Single edits to a minibinder against a GlxA family transcriptional regulator

The target was a GlxA family transcriptional regulator with an amidase domain, from Burkholderiaceae.

Target sequence, which may be one domain of the protein: MQVAMMLYAGFQLLEVSDAMDVFHEANRLHEQAFYEPHLLGPSCGNVLASSGAALATADCYAHATSAFDIVVVPGSPLAEMTPDRRQVVEWLRHAGAATPRIASLSGGALLVARAGLADRHWITTDRRYVKRLADEFPSTHAFASEACLKDGKLYSSGSARAGLHLALALVREDLGAQTADRIGASLGLQLSAAKALPRVRTH

Starting binder sequence: GEEELEKIAKAKVEEIAKLPTSEEKIEGAKKVVDEYDKKGLYKDARIFMQAVADAASAGEENSITMEDLNVIIEHLVRVVHAN

All structures and changes in binding described here were computed by a model, and none was measured.

The first variant made the edit R46F in the starting design, which served as the reference, the best design so far. Binder R46, in helix 3, lay against target W122 and H141. The calculation strongly disfavored the edit, and it was dropped. The model could not place this variant on the target with confidence, so no new contacts could be assigned. A rigid ring may have fitted poorly where a flexible side chain with a charged tip had been.

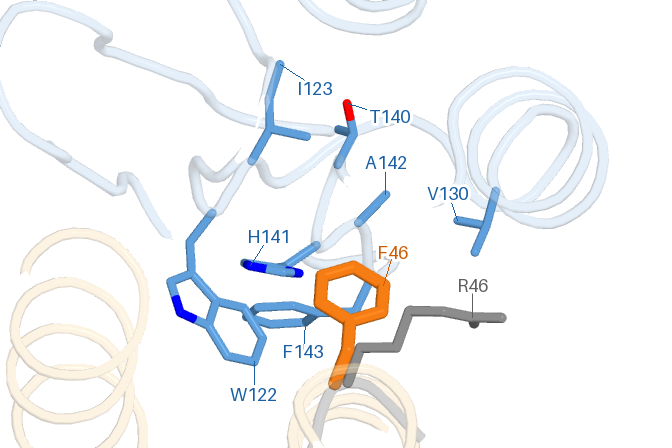
R46F laid onto the earlier design's pose, with the old side chain in gray, the new one in orange, and target residues including W122, H141 and F143 in blue. Dashes in these pictures mark polar contacts in a single prediction; a bond that most other predictions lack is treated as absent in the text.

Q50F changed a residue one turn further along helix 3. Binder Q50 rested against target F143 and A144 and formed a hydrogen bond to the backbone of A144. This variant was a far poorer predicted binder, and the starting design remained the reference. No reliable arrangement of the complex emerged. A phenylalanine side chain cannot make the hydrogen bond that the glutamine amide made, which plausibly contributed, although its bulk may also have mattered.

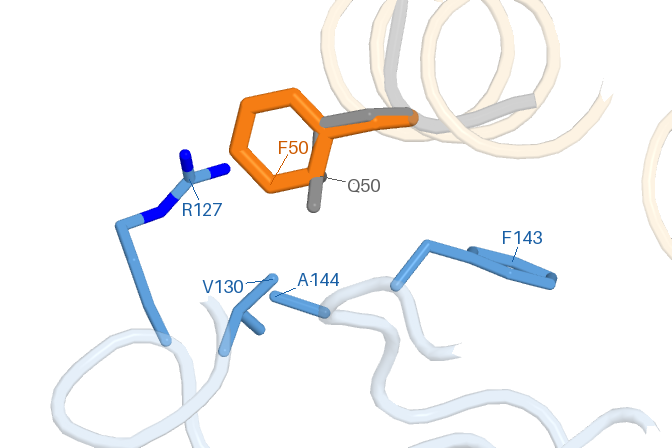
Q50F laid onto the earlier design's pose, with target R127, V130, F143 and A144.

The edit S57E, also in helix 3, replaced a serine that had no consistent contact with the target. It was predicted to be advantageous, and the variant became the reference. The binder shifted on the target, and E57 lay along the loop residues S145 and E146, hydrogen bonding to S145 and to the backbone of E146. The longer side chain probably reached polar groups that serine could not. That gain apparently outweighed the cost of putting a negative charge near target E146.

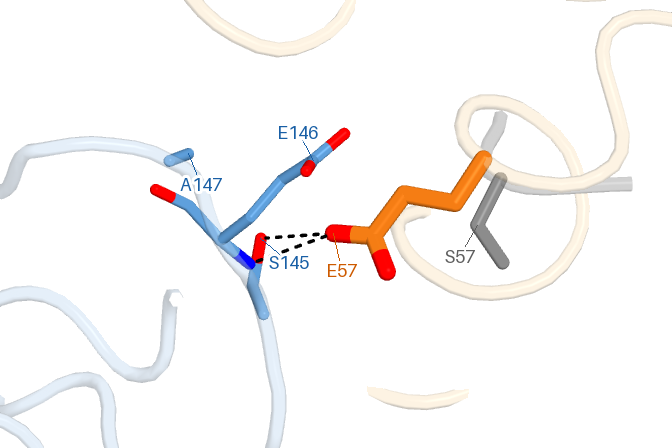
S57E beside target S145, E146 and A147.

E57D shortened the new glutamate, with its hydrogen bonds to target S145 and the E146 backbone, by one methylene group. The variant underperformed the reference in silico, so E57 stayed. D57 made neither hydrogen bond and no longer lay against the loop, yet it was still near the like charge of target E146. Binder V77 also lost a contact with target W122 that it had in the reference. Aspartate seems to have kept the electrostatic cost while being too short to collect the benefit.

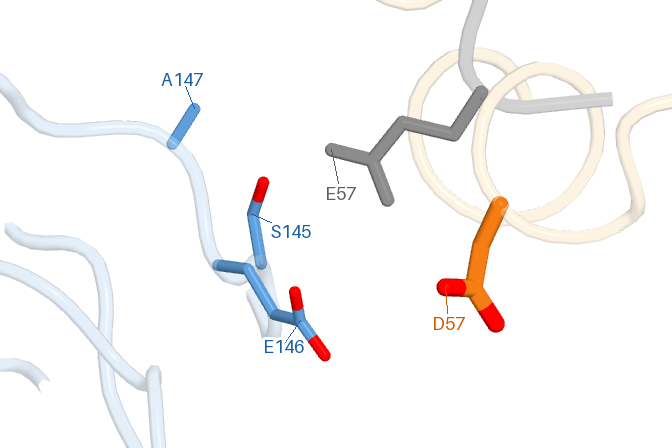
E57D with the target loop residues S145, E146 and A147.

In helix 4, L76F put an aromatic ring in place of a leucine that sat against target W122. The edit was predicted to be highly damaging and was not kept. F76 still touched W122, so the contacts alone did not explain the result. One possibility is that the space beside the tryptophan suited the shape of leucine better than a larger, flat ring.

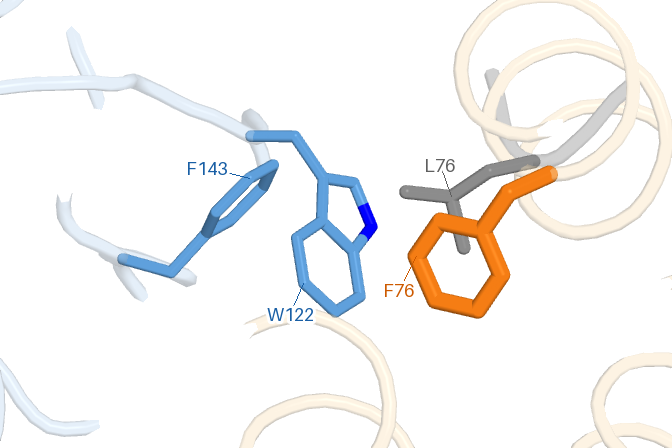
L76F next to target W122 and F143.

D68E lengthened an acidic residue of helix 4 that made no lasting contact with the target. The calculation disfavored this variant, leaving the reference unchanged. E68 had no steady partner on the target either, and the contacts offered no explanation for the decline.

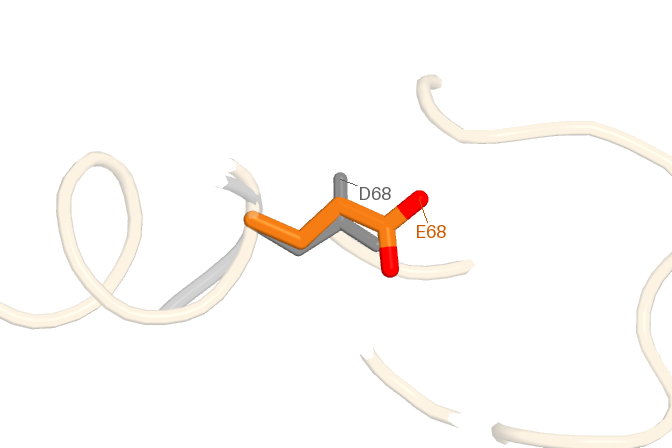
D68E on the binder, with no target residue near enough to be drawn.

At the neighboring position, L69W replaced a leucine that only grazed target S145 and A147. The result was a much poorer predicted binder, and L69 was retained. The model found no dependable placement for the variant. Light contact does not necessarily mean spare room, and the large indole may have crowded the target loop or disturbed the packing of the binder's own helices.

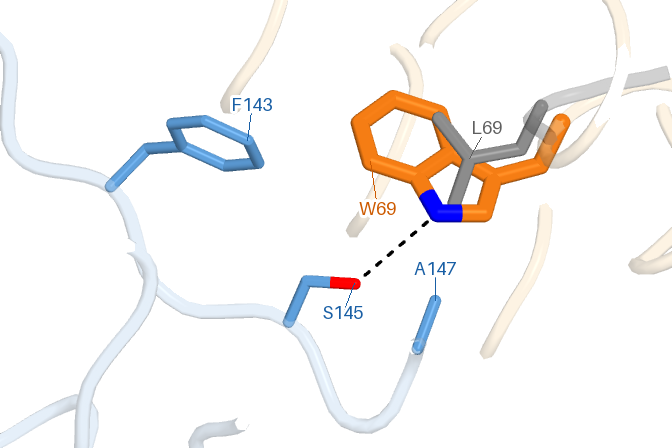
L69W with target F143, S145 and A147.

E57K reversed the charge of the binder glutamate that was hydrogen bonded to target S145 and the backbone of E146. This variant underperformed by a wide margin in silico and was set aside. The binder shifted, K57 only brushed E146, and binder V77 lost its contact with target W122. Charge alone would suggest lysine as a good partner for E146. However, the lysine ammonium group cannot accept hydrogen bonds, and a well-placed acceptor appears to have mattered more at this loop than an opposite charge.

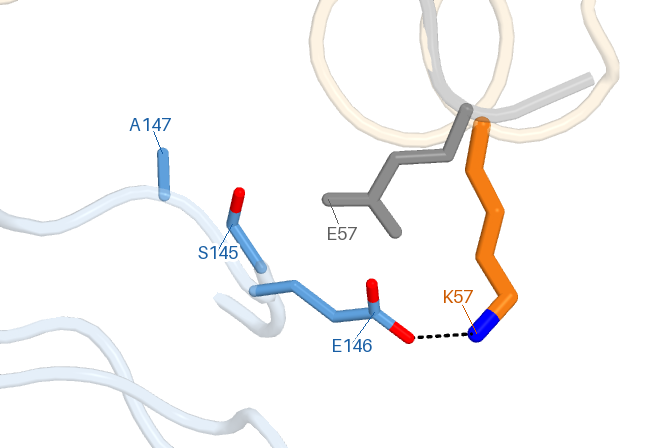
E57K alongside target S145, E146 and A147.

Near the end of helix 4, V80Y replaced a valine whose only target partner was W122. The calculation favored the edit, and the new reference carried both S57E and V80Y. Y80 lay against target R120, W122 and H141 and formed a hydrogen bond to H141. Meanwhile, binder M49 and V77 lost their contacts with W122. Tyrosine offers a broad ring for packing and a hydroxyl for hydrogen bonding, and together these probably more than repaid those losses.

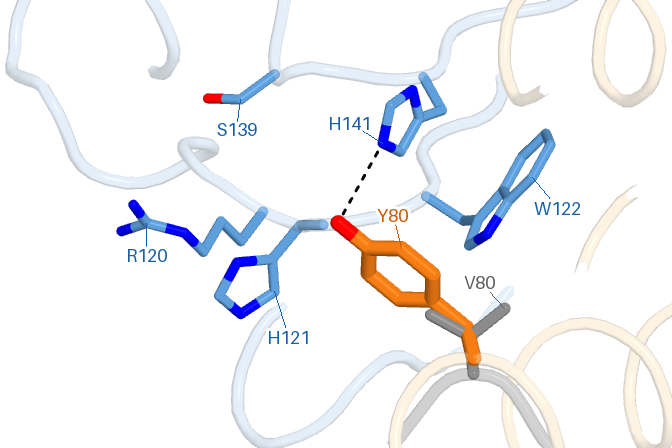
V80Y among target R120, H121, W122, S139 and H141.

V77H altered the residue one turn earlier in helix 4, where valine was nestled against target L149 and D151. Compared with the new reference, it was predicted to be severely damaging, so valine stayed. H77 held no steady contact with the target. Elsewhere, binder M49 regained target W122 and binder L76 reached target F143, while binder M66 lost target A147. The larger, more polar imidazole was probably a poor substitute for a compact nonpolar group beside L149, and the contacts gained elsewhere did not compensate.

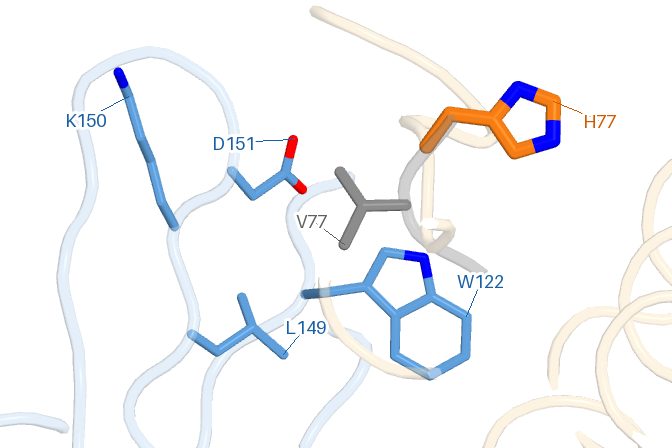
V77H with target W122, L149, K150 and D151.

E57N placed a shorter, neutral amide where glutamate had packed and hydrogen bonded along target S145 and E146. The variant was a poorer predicted binder and was not carried forward. N57 made only glancing contact with E146. Binder R46 gained target H141, but binder M66 lost E146, and binder Y80 lost both its contact with target R120 and its hydrogen bond to H141. Removing the like charge was evidently not enough. As with aspartate, the likely shortcoming was a side chain too short to bond with the loop.

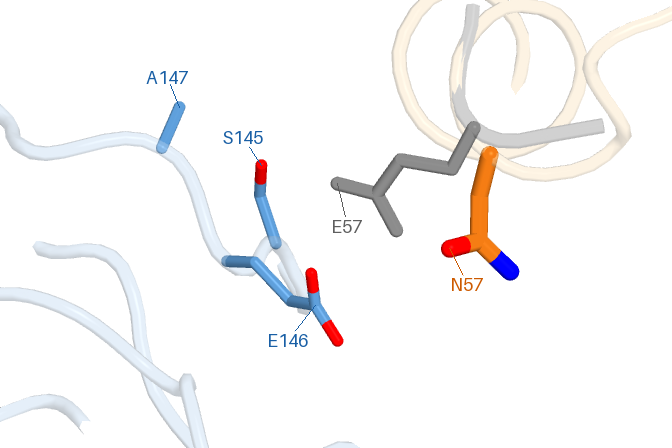
E57N near target S145, E146 and A147.

In helix 3, M49V exchanged a methionine that leaned on target F143. The calculation heavily disfavored it, and the reference stood. V49 still touched F143, and binder V77 regained target W122. However, binder A45 lost W122, and binder Y80 lost its contact with target R120 and its hydrogen bond to target H141. Valine is short, branches close to the backbone and is less comfortable in a helix than methionine, so it may have changed how the surrounding residues met the target.

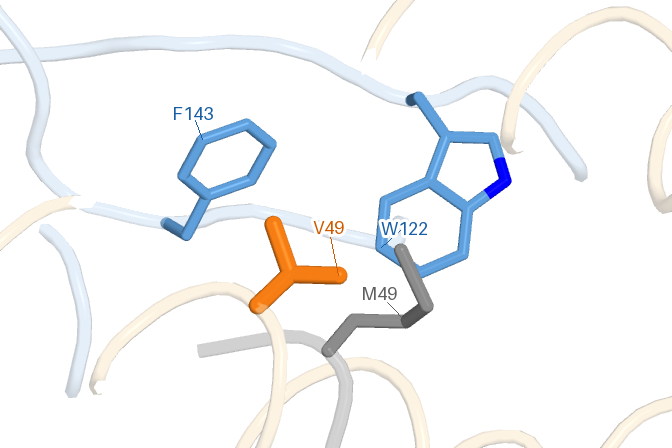
M49V with the target aromatic residues W122 and F143.

I64L swapped one nonpolar isomer for another in a binder loop, at a position without any regular target contact. The edit was predicted to be tolerated, with about the same result as the reference, and it was not adopted. L64 likewise had no steady target partner. A conservative change outside the contact surface presumably left the interface much as it was.

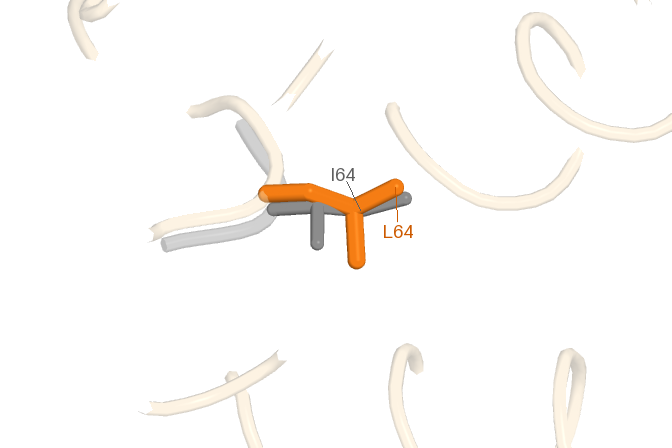
I64L in a binder loop, with no target residue close enough to appear.

L69V shortened the helix 4 leucine that lightly touched target S145 and A147. In silico the variant greatly underperformed the reference, which kept its leucine. V69 grazed only A147, and binder E57 lost its hydrogen bond to S145 along with its packing against target S145 and E146. This suggests that L69 helped hold E57 against the loop. Since the larger tryptophan had also fared badly, the position seems to have needed something close to the size and shape of leucine.

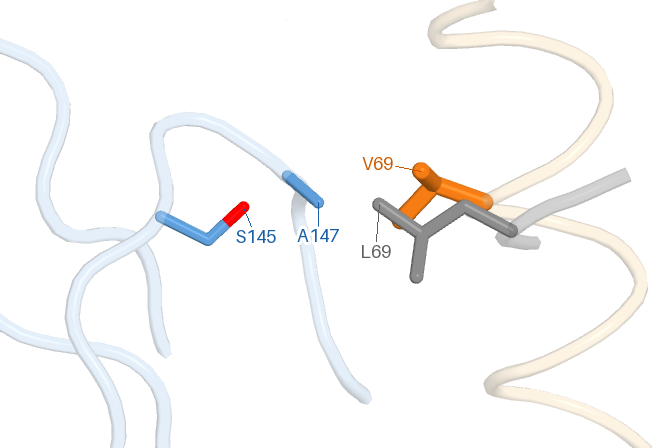
L69V beside target S145 and A147.

Q50I introduced a branched, nonpolar side chain in place of the glutamine that contacted target F143 and A144 and bonded to the A144 backbone. The edit was predicted to be very damaging and was discarded. I50 kept only the F143 contact. Binder R46 gained target H141, but binder A53 lost F143, and binder M66 lost target E146 and A147. Neither isoleucine nor phenylalanine has a side chain that can bond to a backbone polar group, so both results pointed to the glutamine amide as the likely need here.

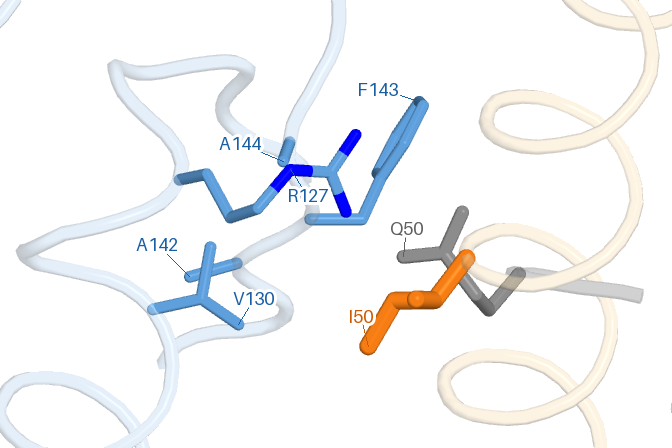
Q50I with target R127, V130, A142, F143 and A144.

In helix 2, D37I replaced an aspartate that had no persistent contact with the target. The calculation neither favored nor disfavored the variant, and the reference was unchanged. I37 just reached target W122, and binder R46 gained a contact with target H141. The new side chain was probably too peripheral to bury much surface.

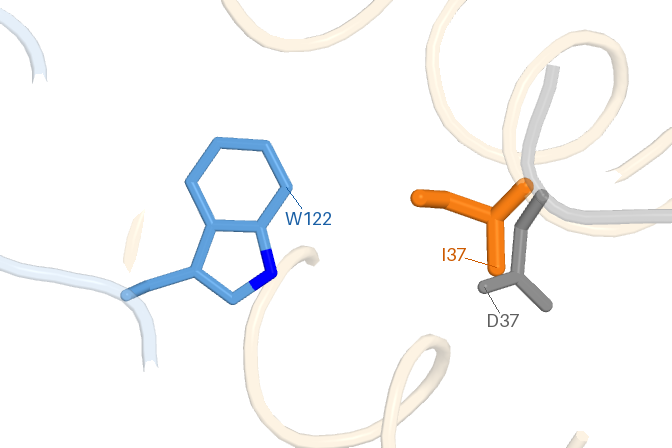
D37I and target W122.

V77Y put a large aromatic side chain in place of the helix 4 valine that lay against target L149 and D151. This made a far poorer predicted binder, and V77 was retained. Y77 touched target D151 and G152 but no longer L149. Binder M49 regained target W122, and binder E2 came near the like charge of target D135. Both histidine and tyrosine gave up L149, which suggests that a ring could not settle into the space that valine occupied.

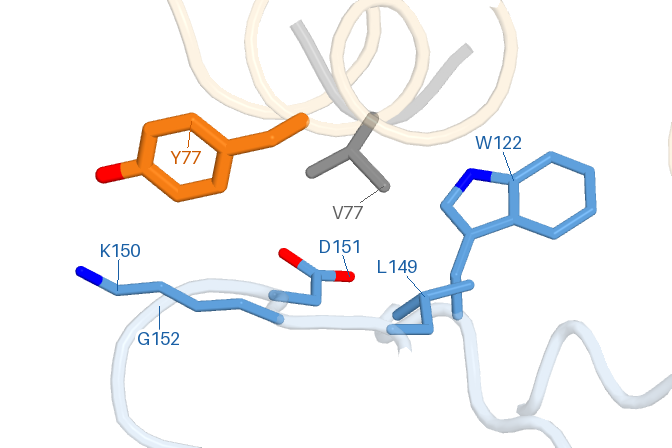
V77Y with target W122, L149, K150, D151 and G152.

R46L removed the charge from a helix 3 residue that, in the current reference, contacted only target W122. The variant was disfavored by the calculation and was not kept. L46 spread across target W122, H141, A142 and F143. Yet binder Y80 lost target R120 and its hydrogen bond to H141, and binder M66 lost target E146. Wider local contact apparently came at the expense of more useful interactions elsewhere. Taken with R46F, the result suggests that a long, flexible, polar side chain suited this position better than a purely nonpolar one.

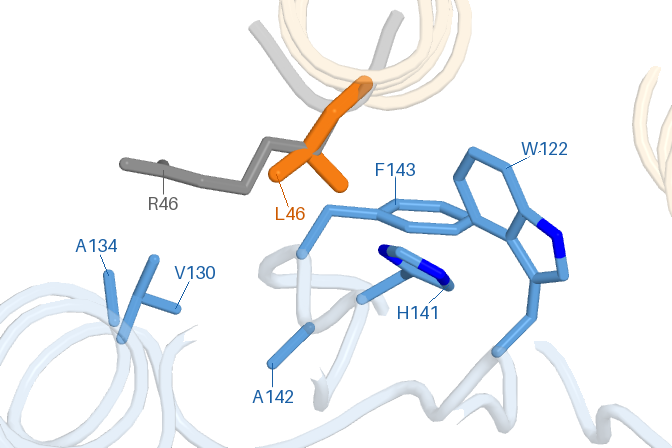
R46L with target W122, V130, A134, H141, A142 and F143.

The best design of the series carried S57E and V80Y. It was a far better predicted binder than the start, and its interface was modelled with confidence.

Final binder sequence: GEEELEKIAKAKVEEIAKLPTSEEKIEGAKKVVDEYDKKGLYKDARIFMQAVADAAEAGEENSITMEDLNVIIEHLVRVYHAN

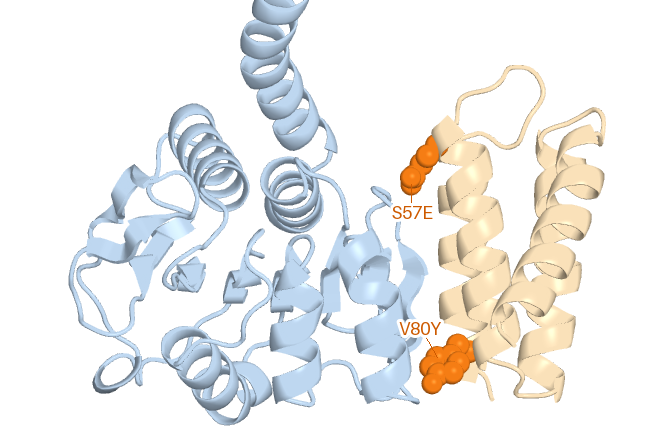
The whole final complex, with the target in pale blue, the binder in pale orange, and the side chains changed by S57E and V80Y as orange spheres.

Overall, the predictions favored a binder whose helices 3 and 4 covered the target strand residues W122, H141, F143 and L149 with closely fitted side chains. Binder A45, R46 and L76 lay on W122, binder Y42 on H141, binder M49, A53 and I73 on F143, and binder I73 and V77 on L149. At binder position 80, tyrosine was preferred to valine, probably because it extended this packing to target R120 and H141 and added a hydrogen bond.

Around that patch, the predictions favored polar side chains able to reach the target backbone: glutamine at binder position 50 for target A144, and glutamate at 57 for the loop at target S145 and E146, despite the nearby like charge. Binder D54 also formed a salt bridge with target R127, and binder H81 a hydrogen bond to target D151, although no edit tested either one.

The predictions argued against nonpolar replacements at binder positions 46 and 50, shorter or positively charged residues at 57, rings at 69, 76 and 77, and valine at 49 or 69. They favored keeping arginine at 46, methionine at 49, leucine at 69 and 76, and valine at 77, where size and shape appeared to matter both for direct contact with the target and for keeping other binder side chains in place.